The starting design is a helical minibinder of 63 residues, rich in lysine and arginine, with no well-defined placement on its target, a bacterial PIN domain-containing protein.

Target sequence: MASLIYLDTHVVVWLYALGKDAVPPLVMERLLATEEIRISPMVRLELQYLYEIGRVSQPPLPVLDTLTTALDLQFCPAPFAAVIREAESQTWTRDPFDRLIVAQAALFGAMLISKDSTIQDHYPHAFWE

Starting binder: HLSKAEKKAQKKRVQRLSPILPKEILALAKEYMKKGMSSIHARRKAFFILQPRYKEDFRSVIA

Backbone model:
Amino acid sequence: MASLIYLDTHVVVWLYALGKDAVPPLVMERLLATEEIRISPMVRLELQYLYEIGRVSQPPLPVLDTLTTALDLQFCPAPFAAVIREAESQTWTRDPFDRLIVAQAALFGAMLISKDSTIQDHYPHAFWE
Amino acid sequence: HLSKAEKKAQKKRVQRLSPILPKEILALAKEYMKKGMSSIHARRKAFFILQPRYKEDFRSVIA
Repeated sequence: MASLIYLDTHVVVWLYALGKDAVPPLVMERLLATEEIRISPMVRLELQYLYEIGRVSQPPLPVLDTLTTALDLQFCPAPFAAVIREAESQTWTRDPFDRLIVAQAALFGAMLISKDSTIQDHYPHAFWE
Repeated sequence: HLSKAEKKAQKKRVQRLSPILPKEILALAKEYMKKGMSSIHARRKAFFILQPRYKEDFRSVIA
């Protein structure tokens, strides 16, 4: 059972919007059992971007206040320079949000909850079952 | 493995954010805690069961 799990931005929005219906049952089981759940700070920036372009109806603060309280969600503590060095190897994507989000999970060898097929194809600890 | 300082900071953070959750979620979490579940896991479970649906937030993030 994984002790450290990262969430991508889509999963954050889905957990907020749908609760138990947001993820497959095995993902739900992992989230209920894990010791620590983290997000990259880039997830917060991406939530702001999605809000600005009208793709999400709420700004990041209410979403993240709810999830930090409910899930004990933590921001990734990795130093930014280390994240950037790891992100240099994530050459399979030009999306800076995905690139940095995956890099932060990779620095810790952590499971990343993501439905994205490209992330699934390129990050060995991506998980969506 | 958290240090004493990290455990204390985590406890203060949880207490600071608790008024944000709906009373129904907190009440269900207290029932799980009475049955022996940790505070963190009890809140996660209660949240997932009772979180209101906000489907309009969902429109933009599916590829």

Every structure and every verdict on binding here comes from computation, with nothing measured. Each design is made from the parent sequence, the best one so far, and compared with it.

The first design changes R to K at position 53 and S to A at position 60, both in the binder's second helix. Predicted affinity stays about level. One substitution keeps a positive charge and the other removes a hydroxyl, modest changes that leave the binder's placement unresolved. Neither is kept.

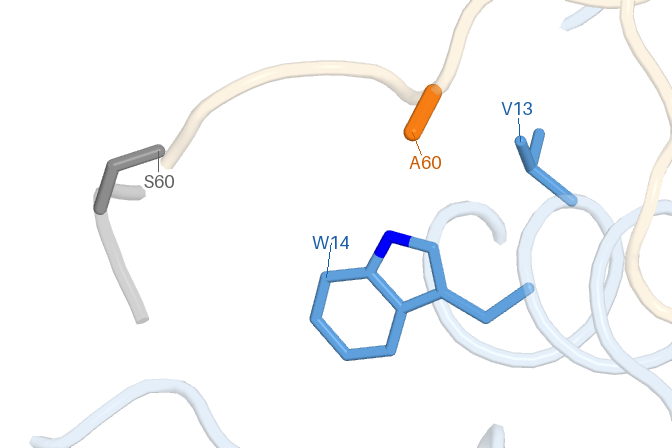
S to A at position 60 near target V13 and W14, with the old side chain gray, the new one orange and target residues blue. In every panel, a dashed line is a polar contact in that particular model; the description keeps to bonds found in a majority of the models.

Changing I to E at position 20, in the first helix, leaves predicted affinity much the same. Burying a carboxylate in place of a hydrocarbon is usually costly, so this side chain may be exposed, though there is no reliable pose to confirm it. The parent sequence stands.

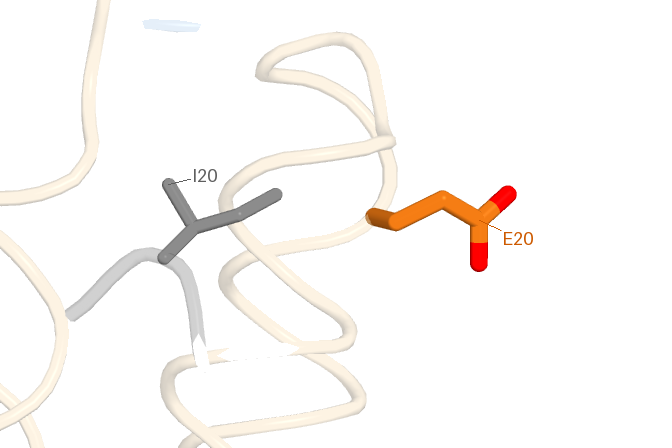
I to E at position 20, with no target residue near enough to draw.

With R to L at position 13 and L to W at position 21, predicted affinity falls. The first helix loses a charge and gains a bulky aromatic ring. Neither version docks in a definite way, so contacts cannot explain the loss, and both substitutions are dropped.

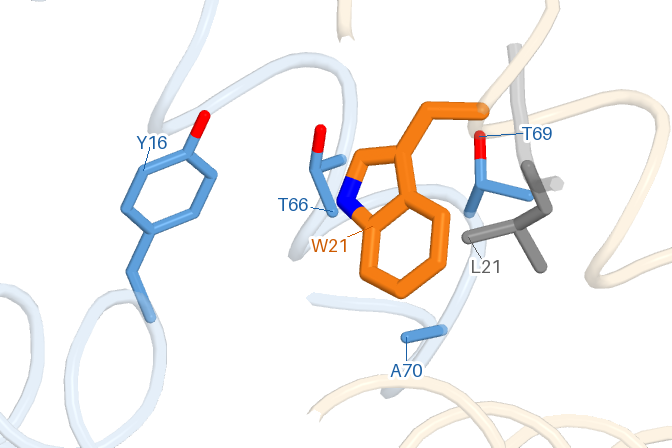
L to W at position 21, with target Y16, T66, T69 and A70.

The next design changes R to I at position 53, and predicted affinity holds steady. The branched, hydrophobic isoleucine finds no consistent partner on the target, which may be why it brings no benefit. The parent sequence keeps R53.

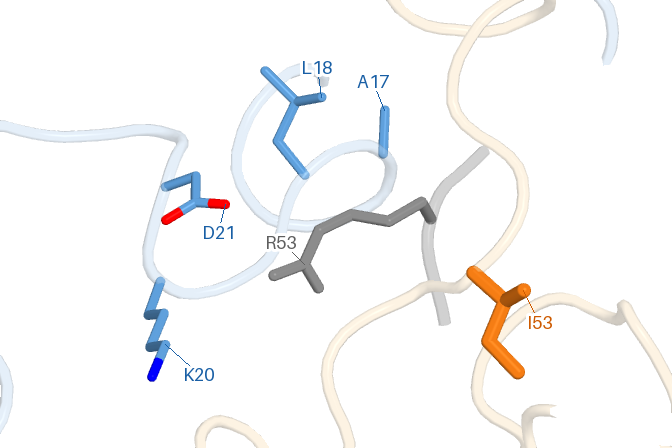
R to I at position 53, with target A17, L18, K20 and D21.

Substituting R to A at position 53 also makes little difference to predicted affinity. Alanine removes the charge and most of the side chain, suggesting that R53 contributes little in this background. The substitution is not carried forward.

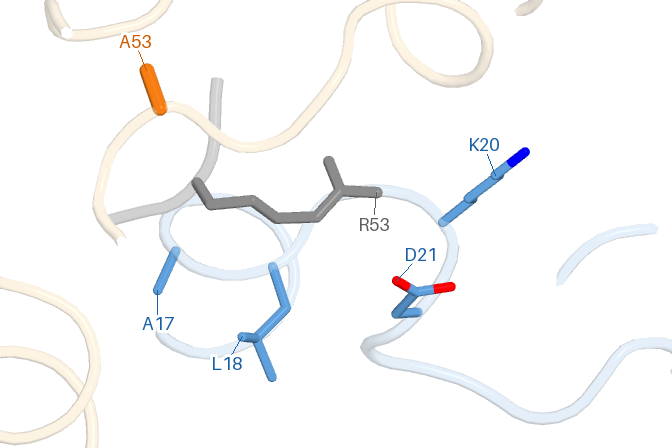
R to A at position 53, with target A17, L18, K20 and D21.

When R to M at position 44 is paired with F to A at position 47, predicted affinity falls. These residues lie about a turn apart on the second helix, so one face loses both a charged hydrogen-bond donor and a broad hydrophobic ring. Either loss could matter, and the pair is discarded.

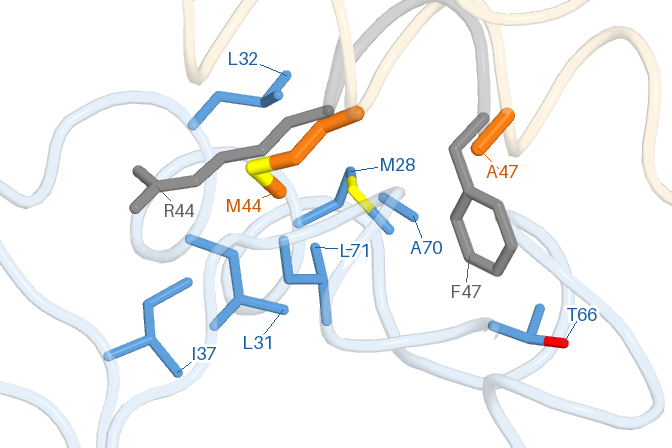
R to M at position 44 and F to A at position 47, with target residues including L31, I37, A70 and L71.

A design with K to L at position 55 and D to Q at position 57 is about even with the parent sequence in predicted affinity. Removing opposite charges from the second helix preserves the net charge, and the binder still has no settled position. Neither substitution is adopted.

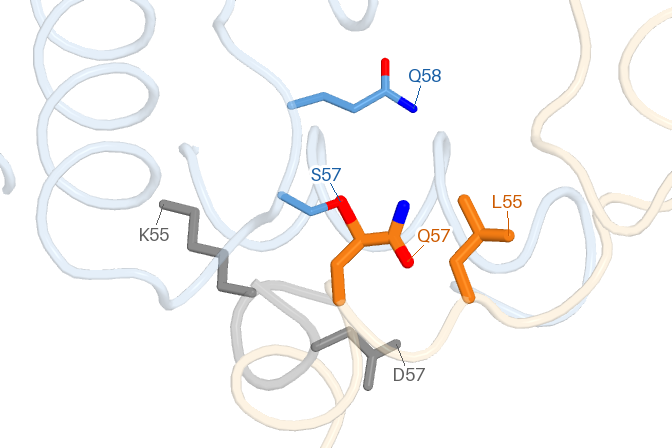
K to L at position 55 and D to Q at position 57, with target S57 and Q58.

Combining F to V at position 47 with E to T at position 56 makes predicted affinity fall. Both new residues branch close to the backbone, which helices tend to disfavor, and valine has less reach than phenylalanine. These are only possible causes, since the pose is uncertain. The parent sequence is unchanged.

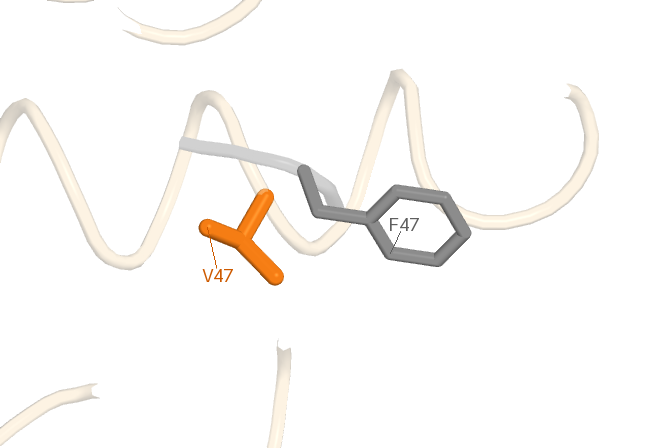
F to V at position 47, with no target residue close enough to show.

After R to Q at position 53 and S to Q at position 60, predicted affinity hardly moves, and the design is set aside. Lysine, isoleucine, alanine and glutamine have now all been tolerated at position 53, so it seems to demand no particular chemistry.

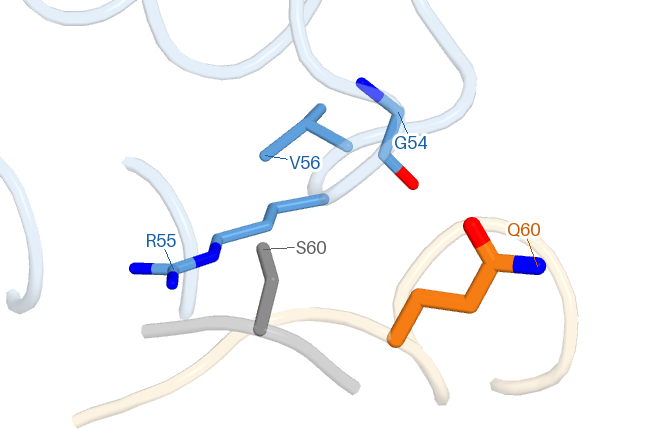
S to Q at position 60, with target G54, R55 and V56.

Another design joins F to V at position 47 with V to I at position 61. Predicted affinity falls, and neither is retained. The isoleucine adds just one carbon, while loss of F47 is becoming a common thread among weaker predictions. That casts suspicion on position 47 without isolating it.

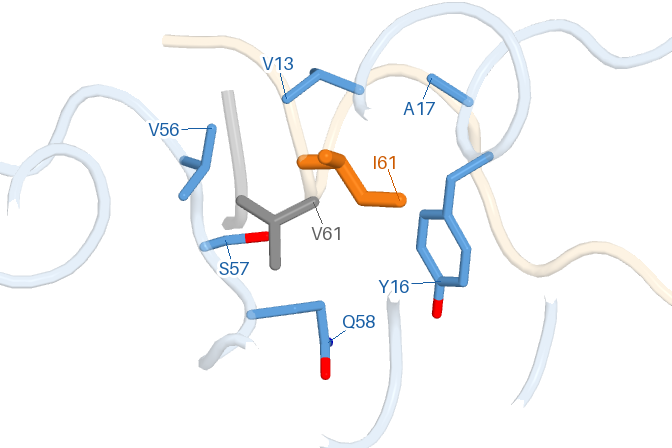
V to I at position 61, with target residues including Y16, A17, S57 and Q58.

Changing F to W at position 48 and Q to F at position 51 brings a fall in predicted affinity. One ring grows and another replaces a polar amide on the same side of the second helix. Crowding or lost hydrogen bonding could be responsible, but no dependable pose distinguishes them. F48 and Q51 stay.

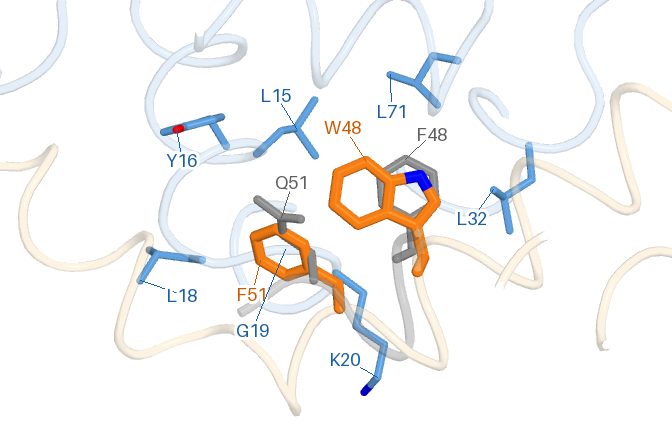
F to W at position 48 and Q to F at position 51, with target residues including L15, Y16, G19 and L32.

With F to R at position 47 as the only substitution, predicted affinity falls. This isolates the position: arginine is long, but flexible and charged. Together with the alanine and valine designs, it suggests a need for a large hydrophobic side chain here. The starting binder remains the parent sequence.

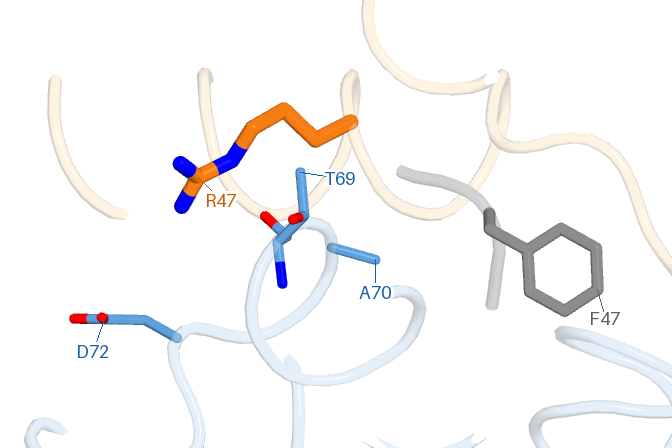
F to R at position 47, with target T69, A70 and D72.

The next design changes R to L at position 59 and S to Y at position 60, and predicted affinity rises sharply. The binder now takes a defined pose, yet L59 only grazes target A17 and L18, and Y60 only brushes target S57. Leucine may suit those nonpolar neighbors better than arginine does, but such light contacts do not explain so large a gain, and neither substitution can be credited alone. Both enter the parent sequence.

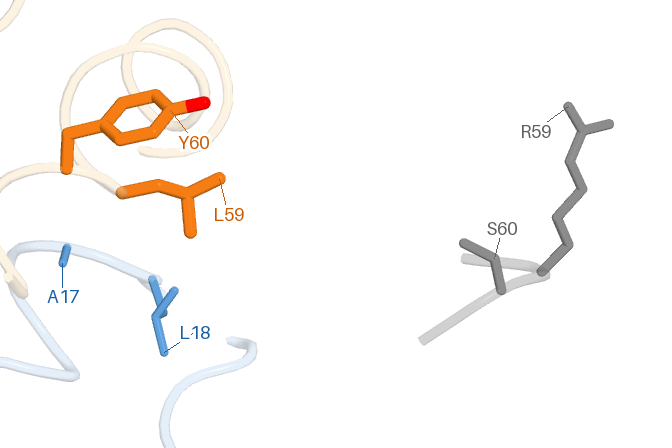
R to L at position 59 and S to Y at position 60, with target A17 and L18.

On this background, P to T at position 22 makes predicted affinity rise. In the first helix, P22 rested against target T66 and T69. Threonine keeps the packing against T69 and adds a hydrogen bond to T66, something proline's side chain cannot offer.

Elsewhere, binder V14 now packs against target Y16, and binder S18 hydrogen-bonds to target Y16 and T66. Binder L21 loses its contact with target T66, as does binder I25 with target T69. The helix appears to reseat itself, so the benefit may extend beyond the new bond at position 22. T22 is carried forward.

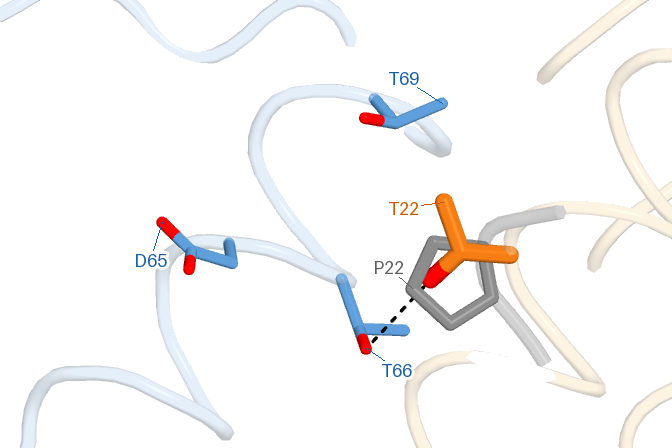
P to T at position 22, with target D65, T66 and T69.

With Q to D at position 51 and V to F at position 61, predicted affinity falls steeply. Binder Q51 hydrogen-bonded to the backbone of target Y16, A17 and G19 and lay against G19, whereas D51 holds no stable contact. Aspartate is shorter and lacks the amide that lets glutamine donate hydrogen bonds to backbone carbonyls.

Binder V61 fitted against target Y16 and Q58 and shared a backbone hydrogen bond with target S57. The larger F61 merely skims target G54, R55 and V56. Binder R43 and F47 gain packing while F48 and I62 lose some, suggesting a shifted second helix. Either substitution could account for the damage, and both are rejected.

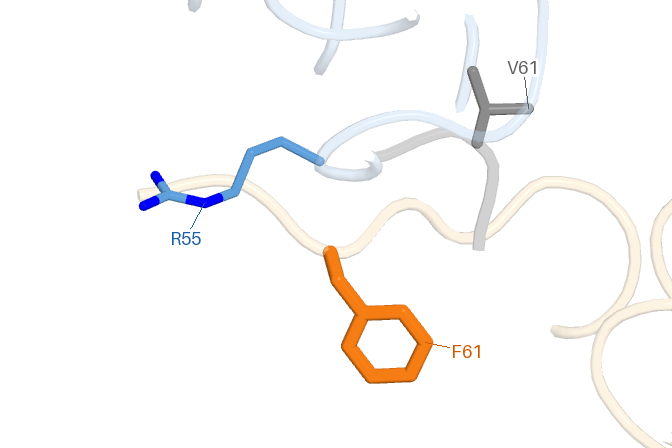
V to F at position 61, with target R55.

A design with P to K at position 19 and Y to S at position 60 shows a rise in predicted affinity. Neither residue at position 19 contacts the target consistently, though removing a proline may regularize the first helix. The restored S60 makes a backbone hydrogen bond to target S57, which Y60 scarcely reached.

Binder Q15 gains a hydrogen bond to target Q58 and packing against target P62, while binder P52 settles against target K20. The hydrogen bonds from binder S18 and T22 to target T66 disappear, along with the contact between binder I25 and target A70, so these seem dispensable. The effects of the two substitutions cannot be separated, and both are kept.

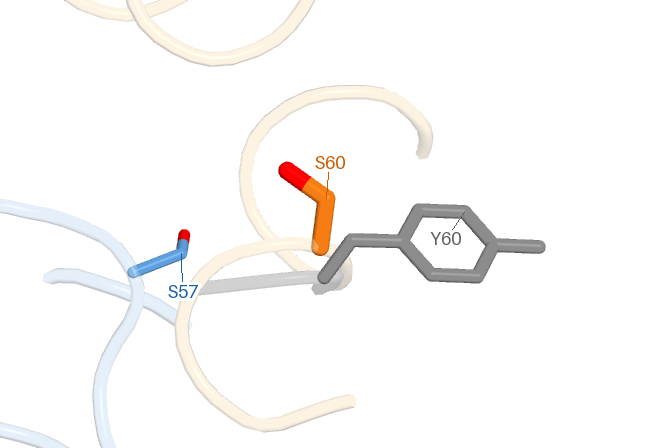
Y to S at position 60, with target S57.

That design is the best overall. It differs from the start by K19, T22 and L59, and has a confidently modelled interface and far higher predicted affinity.

Best sequence: HLSKAEKKAQKKRVQRLSKILTKEILALAKEYMKKGMSSIHARRKAFFILQPRYKEDFLSVIA

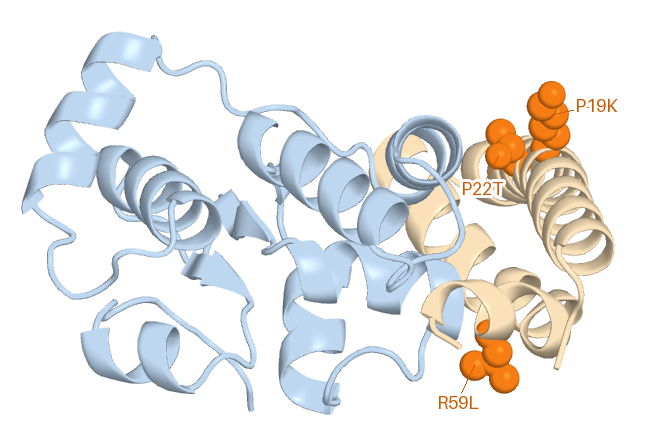
The whole final complex, with the target pale blue, the binder pale orange and side chains that differ from the start as orange spheres.

For this target, the predictions favor a second helix with large hydrophobic side chains at its center. Binder F47 covers target L67, A70 and L71, and binder F48 sits among target residues including L15, M28, L32 and L71. Long polar side chains flank them: binder R44 hydrogen-bonds to the backbone of target L31, T34 and L71, and binder Q51 to that of target Y16 and A17. Positive charges at binder R43 and K55 pair with target D72 and D21, respectively. Toward the binder's end, hydrophobic F58, V61 and I62 cover the target stretch from Y16 to L18, while S60 and V61 make backbone hydrogen bonds with target S57.

On the first helix, binder K11 and Q15 supply hydrogen bonds around target Y51 and Q58, binder V14 and S18 meet target Y16, and binder T22 and L26 rest on target T69. The predictions prefer threonine to proline at position 22, and support K19 and L59 only as parts of paired substitutions. They offer little reason to vary position 53. They argue against a small or charged residue at position 47 and, on the evidence of paired substitutions, against removing the amides or charges at positions 51 and 44 or enlarging the side chains at positions 21, 48 and 61.